# Shaping a minibinder against Abitram

This site on the protein Abitram, from jawed vertebrates (Gnathostomata), poses a problem of mixed chemistry. Aliphatic and aromatic side chains lie among polar and charged ones, spread over helices, strands and loops. A binder has to cover the oily surfaces while compensating any polar groups that it cuts off from water.

Target sequence: MTTEPKDPVADLAPEPAVPSLVDRYFTRWYKADVKGKPCEDHCILQHSNRICVITLAGSHPVLQSGKTIKSISYQISTNCSRLQNKVSGKFKRGAQFLTELAPLCKIYCSDGEEYTISSCVRGRLMEVNENILHKPSILQEKPSTEGYIAVVLPKFEESKSITEGLLTQKEYEEVVVKRLRATTAAS

Starting design, a helical minibinder of 91 residues: MSKKEKLKKKYKKELKQLKKDLENSPEEARFMHNTLIGIPPLPGKSYAEEVYEFWKEIYELVLETGIDFDQAYVKIREKWKKKYAEWKKKQ

All structures and outcomes here come from a predictive model, not from measurement, so real binding may differ. Each mutant makes one edit to the binder and is compared with the best design so far, on which it is built.

## 1. Leucine 36 to aspartate

Changing leucine 36 to aspartate is predicted to be harmless, but no help. In the binder's second helix, Leu36 only grazes target His47 and Ile51. Aspartate hydrogen-bonds to His47, and binder Lys81 gains a salt bridge with target Glu127. The cost of partly burying a charge may cancel these gains. The starting design stays.

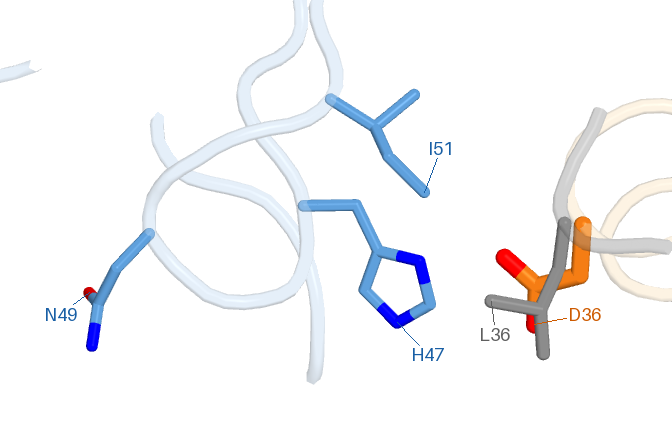
Leucine 36 to aspartate, with the old side chain in gray, the new one in orange, and target His47, Asn49 and Ile51 in blue. Dashes in these pictures mark polar contacts in a single prediction; the discussion ignores those that don't recur across predictions.

## 2. Phenylalanine 69 to glutamine

The edit of phenylalanine 69 to glutamine is predicted to boost binding. Phe69, in the fourth helix, rests against target Asn49, whereas glutamine finds no lasting partner. Nearby, binder Asp70 now presses against target Arg50, and binder Arg77 against target Met126. Removing the ring perhaps lets this helix settle more snugly. Gln69 is carried forward.

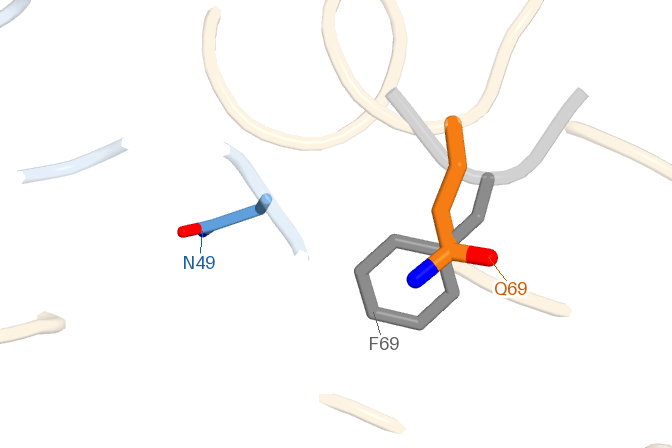
Phenylalanine 69 to glutamine, beside target Asn49.

## 3. Aspartate 21 to tryptophan

Turning aspartate 21 to tryptophan makes a poorer predicted binder. From the first helix, Asp21 lies against target Arg24 and Tyr25, forming a salt bridge with the arginine and a hydrogen bond with the tyrosine. Tryptophan touches target Leu21 and Arg24 but makes neither bond, and binder Ser25 loses contact with that leucine. Bulk seems a poor substitute for matched polar groups, and Asp21 stays.

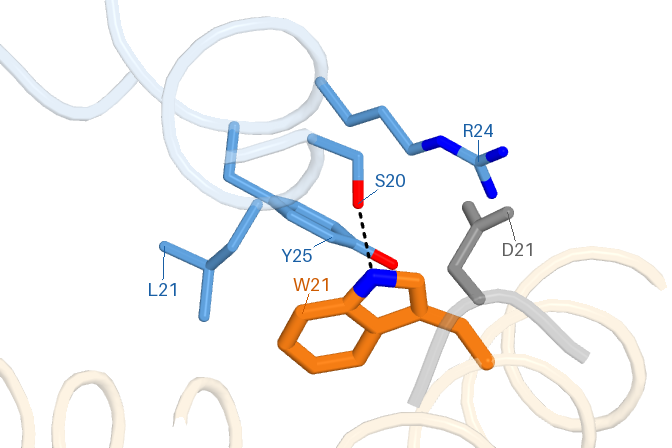
Aspartate 21 to tryptophan, with target Ser20, Leu21, Arg24 and Tyr25.

## 4. Arginine 77 to tyrosine

Switching arginine 77 to tyrosine leaves the modelled interaction about as strong as before. Arg77, in the fourth helix, leans on target Met126 and forms a salt bridge with target Glu127. Tyrosine gives these up and meets target Arg93 instead. Aromatic rings pair well with arginine, which may make this an even trade. The edit is not kept.

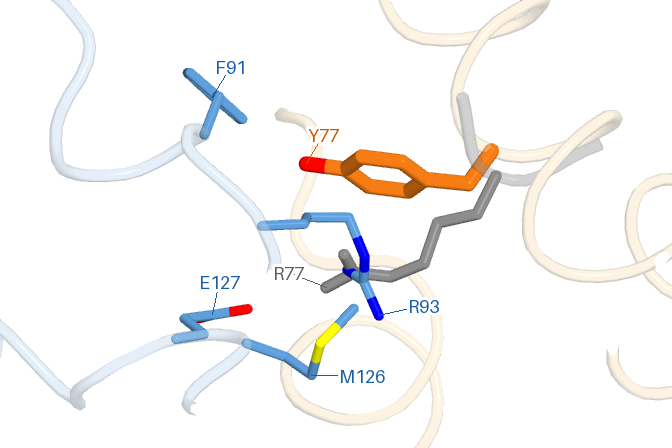
Arginine 77 to tyrosine, among target Phe91, Arg93, Met126 and Glu127.

## 5. Leucine 18 to serine

Shrinking leucine 18 to serine is predicted to weaken binding. Both residues touch target Tyr25 from the first helix, but serine offers the ring much less nonpolar surface, which probably accounts for the loss. The neighbors also shift, with binder Asp21 replacing binder Ser25 against target Leu21. Leu18 is retained.

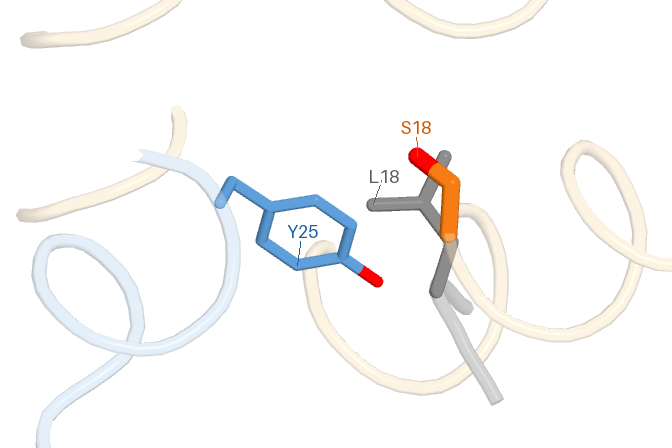
Leucine 18 to serine, next to target Tyr25.

## 6. Aspartate 70 to glutamine

The modelled interaction gets stronger on changing aspartate 70 to glutamine. Asp70, in the fourth helix, has a salt bridge with target Arg50. Glutamine loses the charge pairing but still lies along the arginine and also reaches target Phe156. Elsewhere, binder Phe31 gains contact with target Tyr148.

A salt bridge must repay the cost of drawing its charges out of water, so a longer, neutral side chain that covers more surface may be worth more here. Gln70 joins Gln69 in the best design so far.

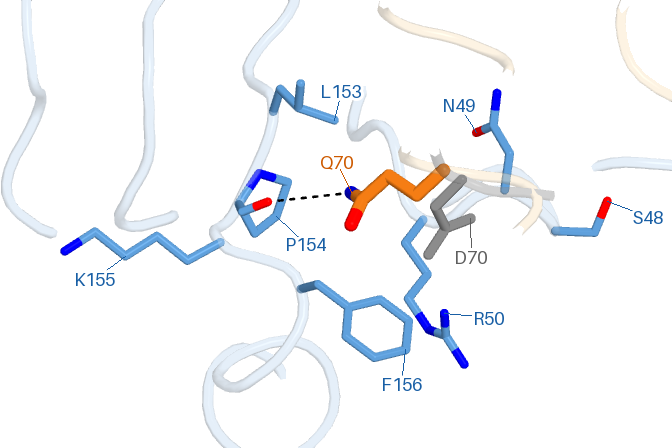
Aspartate 70 to glutamine, with target residues including Arg50, Leu153, Pro154 and Phe156.

## 7. Aspartate 68 to serine

Editing aspartate 68 to serine is predicted to be neutral. Asp68 sits in the loop before the fourth helix and touches target Phe156, a contact that serine does not maintain. Binder Glu27 also ceases to crowd the like-charged target Glu146. The lost contact and the eased repulsion may offset each other, or both may be minor. Asp68 remains.

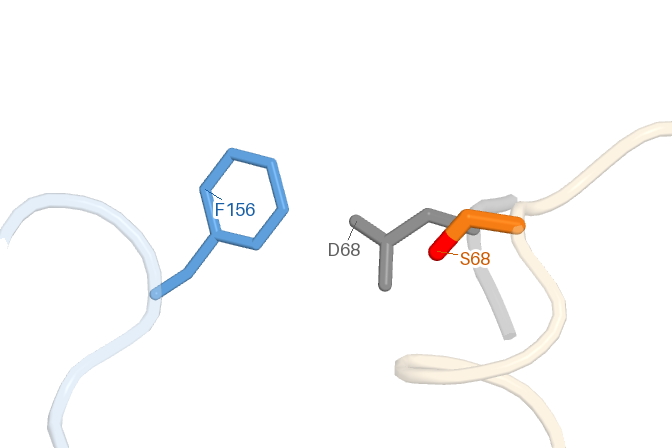
Aspartate 68 to serine, near target Phe156.

## 8. Glutamate 78 to lysine

Changing glutamate 78 to lysine neither boosts nor diminishes predicted binding. Glu78, in the fourth helix, just brushes target Lys92, and the new lysine has no consistent partner on the target. A reversed charge probably matters little on a side chain so loosely engaged. The mutant is set aside.

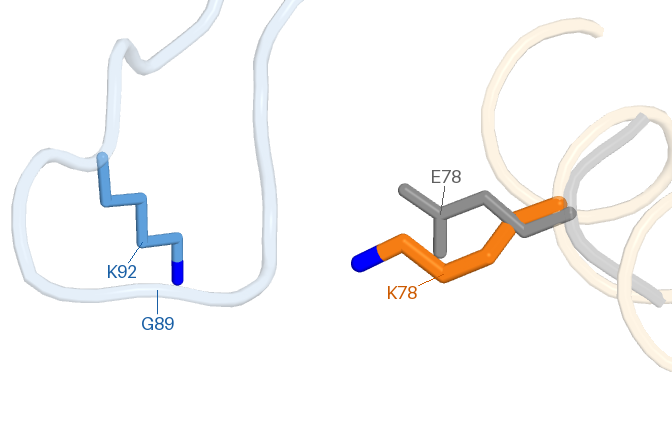
Glutamate 78 to lysine, with target Gly89 and Lys92.

## 9. Methionine 32 to asparagine

The edit of methionine 32 to asparagine is predicted to be harmful. Met32 extends from the second helix to nestle against target Leu21 and Tyr25, while asparagine only skims target Leu21 and Phe26. Binder Asp21 gains contact with the same leucine, but apparently cannot make up for a short, polar side chain facing an oily patch. Met32 stays.

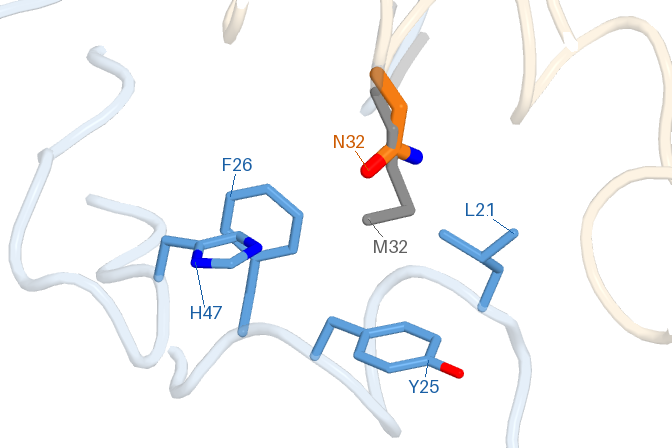
Methionine 32 to asparagine, with target Leu21, Tyr25, Phe26 and His47.

## 10. Lysine 81 to arginine

Converting lysine 81 to arginine gives a comparable predicted binder. Lys81, in the fourth helix, has no regular hold on the target, whereas arginine forms a salt bridge with target Glu127. Meanwhile binder Leu36 loses contact with target Phe26, and binder Glu27 is no longer close to target Glu146. An added salt bridge need not bring a net gain when other contacts shift too. Lysine is kept.

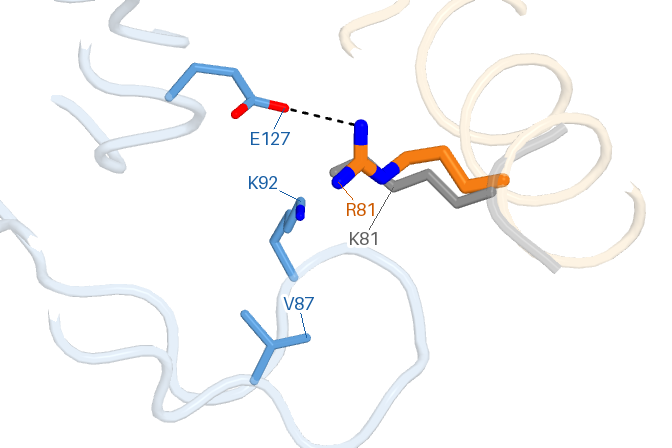
Lysine 81 to arginine, with target Val87, Lys92 and Glu127.

## 11. Arginine 30 to lysine

Changing arginine 30 to lysine is predicted to be harmless. Arg30, in the second helix, forms a salt bridge with target Glu146, which lysine hardly reaches. Either that bridge contributes little, or a positive charge in the vicinity is enough. With nothing gained, the best design so far keeps Arg30.

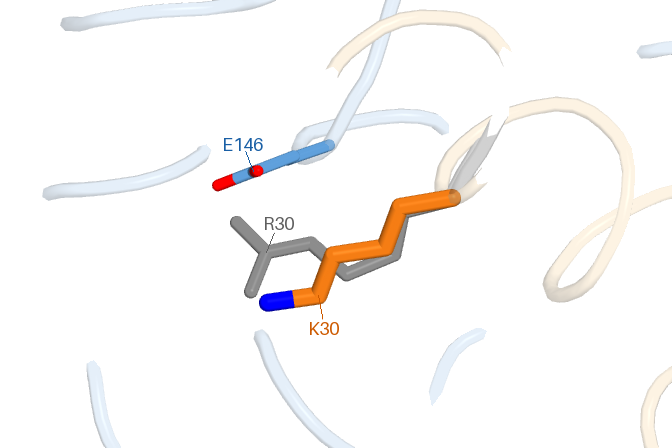
Arginine 30 to lysine, beside target Glu146.

## 12. Aspartate 21 to isoleucine

Switching aspartate 21 to isoleucine is predicted to diminish binding. Isoleucine preserves the first helix's contact with target Arg24 and Tyr25 and adds target Leu21, but its side chain can form neither the salt bridge nor the hydrogen bond. As with tryptophan, hydrophobic contact appears unable to replace those bonds. The edit is dropped.

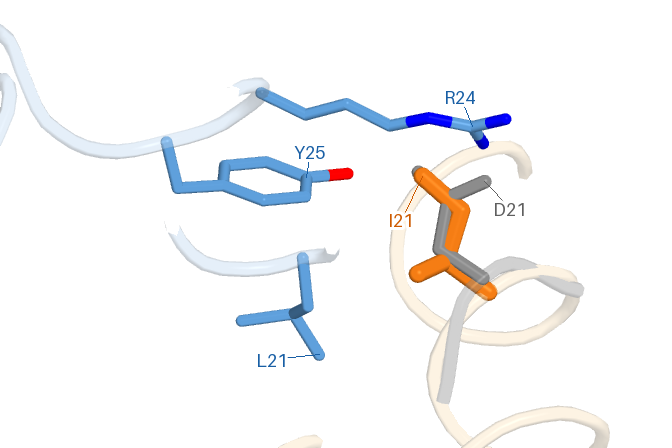
Aspartate 21 to isoleucine, with target Leu21, Arg24 and Tyr25.

## 13. Threonine 35 to proline

With the edit of threonine 35 to proline, the modelled interaction gets weaker. Thr35, in the second helix, fits against target Val53, Tyr148 and Val151, and proline keeps all but Val151. Proline also lacks the backbone amide hydrogen used in helical bonding, so local strain may add to the loss of contact. Thr35 remains.

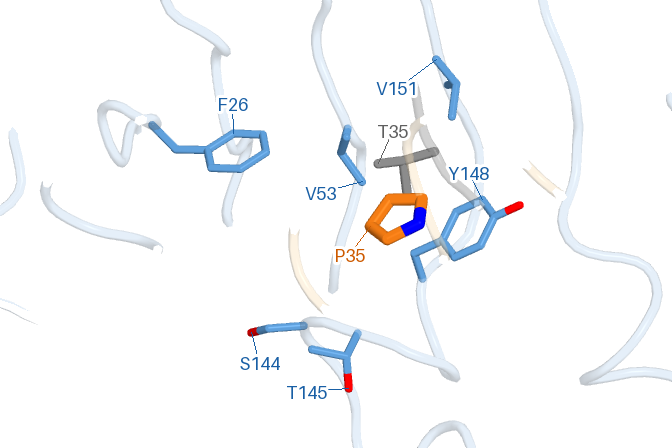
Threonine 35 to proline, with target residues including Val53, Tyr148 and Val151.

## 14. Aspartate 68 to valine

Predicted binding holds level on changing aspartate 68 to valine. From the binder's loop, valine touches target Phe156 as aspartate does. Since acidic, small polar and hydrophobic residues all fare alike, this position seems to contribute little through its side chain. Valine is not carried forward.

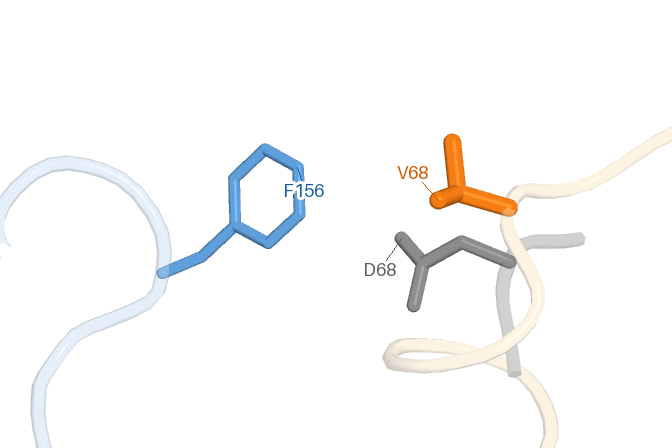
Aspartate 68 to valine, next to target Phe156.

## 15. Tyrosine 73 to phenylalanine

Trimming tyrosine 73 to phenylalanine is predicted to be neither helpful nor harmful. Either ring, projecting from the fourth helix, lies against target Ile51, and phenylalanine also meets target Asn49. This suggests that the ring does the work and the hydroxyl is dispensable. Tyr73 stays in place.

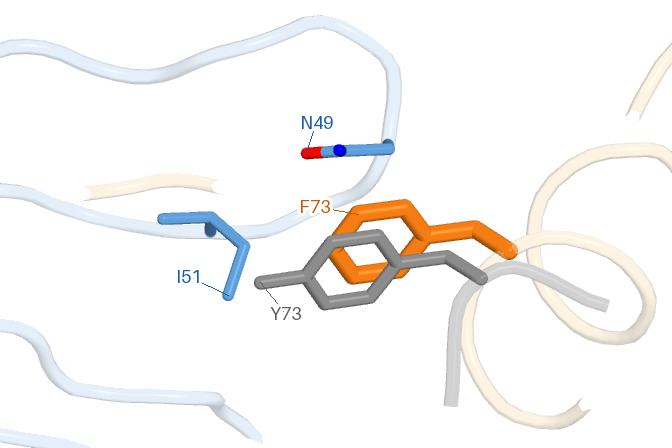
Tyrosine 73 to phenylalanine, with target Asn49 and Ile51.

## 16. Glutamate 28 to arginine

Changing glutamate 28 to arginine makes a far poorer predicted binder. Glu28, in the second helix, tucks against target Ser20 and Leu21 and hydrogen-bonds to the backbone of target Leu21 and Val22. Arginine retains only its touch on Leu21, and binder Phe31 loses contact with target Val22.

These target residues begin a helix, where free backbone amides and a partial positive charge welcome a carboxylate. Arginine is a positive hydrogen-bond donor and cannot cap the helix this way, a likely reason for so large a loss. Glu28 is retained.

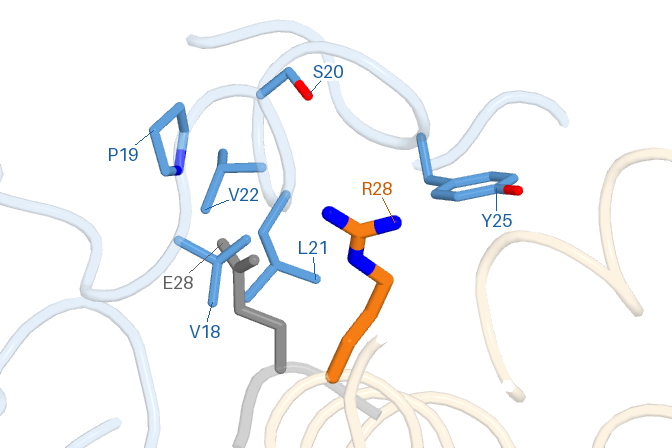
Glutamate 28 to arginine, with target residues including Ser20, Leu21 and Val22.

## 17. Aspartate 21 to glutamine

The edit of aspartate 21 to glutamine is predicted to weaken binding. Glutamine touches target Leu21 and hydrogen-bonds to target Arg24 and the backbone of target Pro19, but the salt bridge and the bond to target Tyr25 are gone. Taken with tryptophan and isoleucine, this suggests that the first helix needs aspartate's charge and geometry here, beyond mere polarity. Asp21 stays.

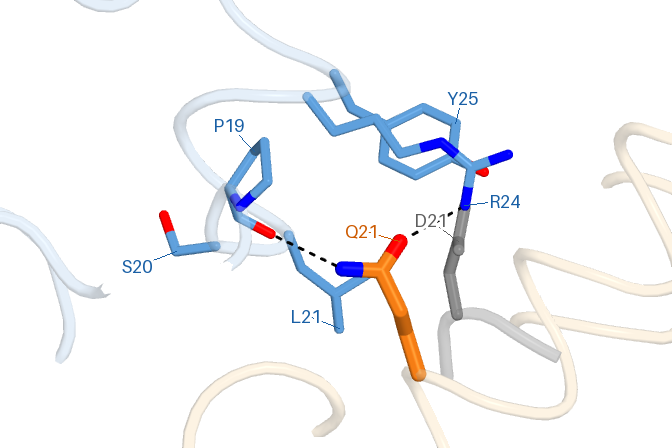
Aspartate 21 to glutamine, with target Pro19, Ser20, Leu21, Arg24 and Tyr25.

## 18. Tryptophan 55 to glutamine

Changing tryptophan 55 to glutamine is predicted to strengthen binding greatly. Trp55, in the third helix, lies against target His47 and Asn49. Glutamine instead hydrogen-bonds to Asn49, and binder Gln69 gains a hydrogen bond to target Ser48. Farther off, the backbone of binder Leu18 bonds to target Tyr25 and binder Asp21 meets target Leu21, although binder Leu36 loses contact with target Phe26.

A flexible amide probably suits this polar target loop better than a bulky ring does, and the distant changes suggest that the whole binder reseats. Gln55 is kept.

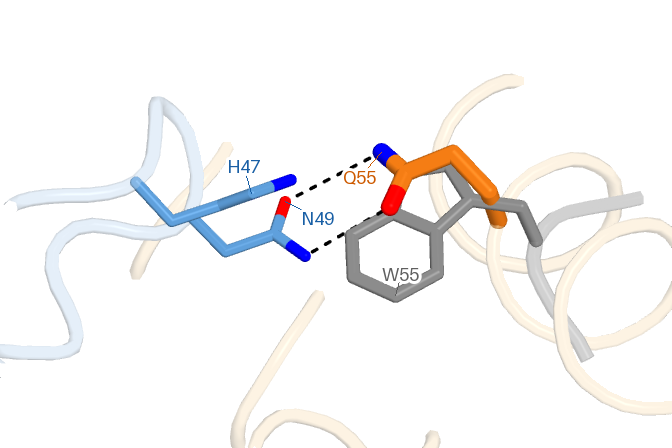
Tryptophan 55 to glutamine, beside target His47 and Asn49.

## The resulting design

The best design overall is mutant 18, which carries Gln55, Gln69 and Gln70. It is a far better predicted binder than the start, and its interface is modelled with confidence.

Final sequence: MSKKEKLKKKYKKELKQLKKDLENSPEEARFMHNTLIGIPPLPGKSYAEEVYEFQKEIYELVLETGIDQQQAYVKIREKWKKKYAEWKKKQ

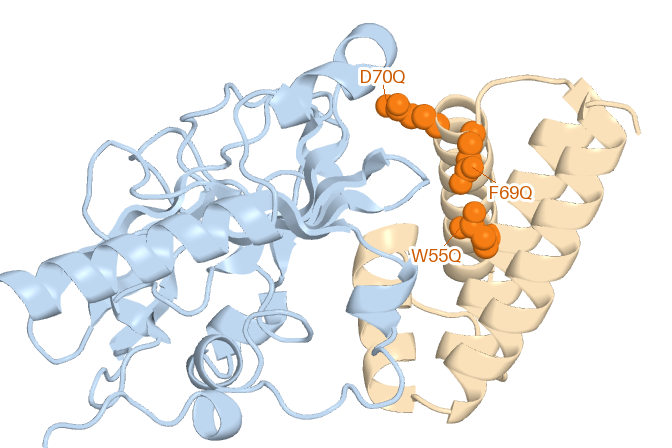
The whole final complex, with the target in pale blue, the binder in pale orange and the side chains that differ from the start as orange spheres.

## What this target wants

At the target helix bearing Leu21, Arg24 and Tyr25, the predictions favor well-placed acids beside hydrophobic side chains. On the binder, Glu28 caps that helix, Asp21 pairs with its arginine and tyrosine, and Leu18 and Met32 cover its oily face. Binder Thr35 extends the interface to target Val53, Tyr148 and Val151. The binder's Phe31, never edited, and a ring at position 73 supply further nonpolar contact.

Around the target's Ser48, Asn49 and Arg50, the predictions favor glutamine at binder positions 55, 69 and 70. In the final model all three form hydrogen bonds, with Gln70 reaching target Ser159 and the backbone of target Pro154. Binder positions 30, 36, 68, 77, 78 and 81 tolerate the edits tried without improving.

The predictions argue against replacing the binder's acids at 21 and 28, putting small polar residues at 18 or 32, introducing proline at 35, or presenting bulky aromatics to the target's polar loop from 55 and 69.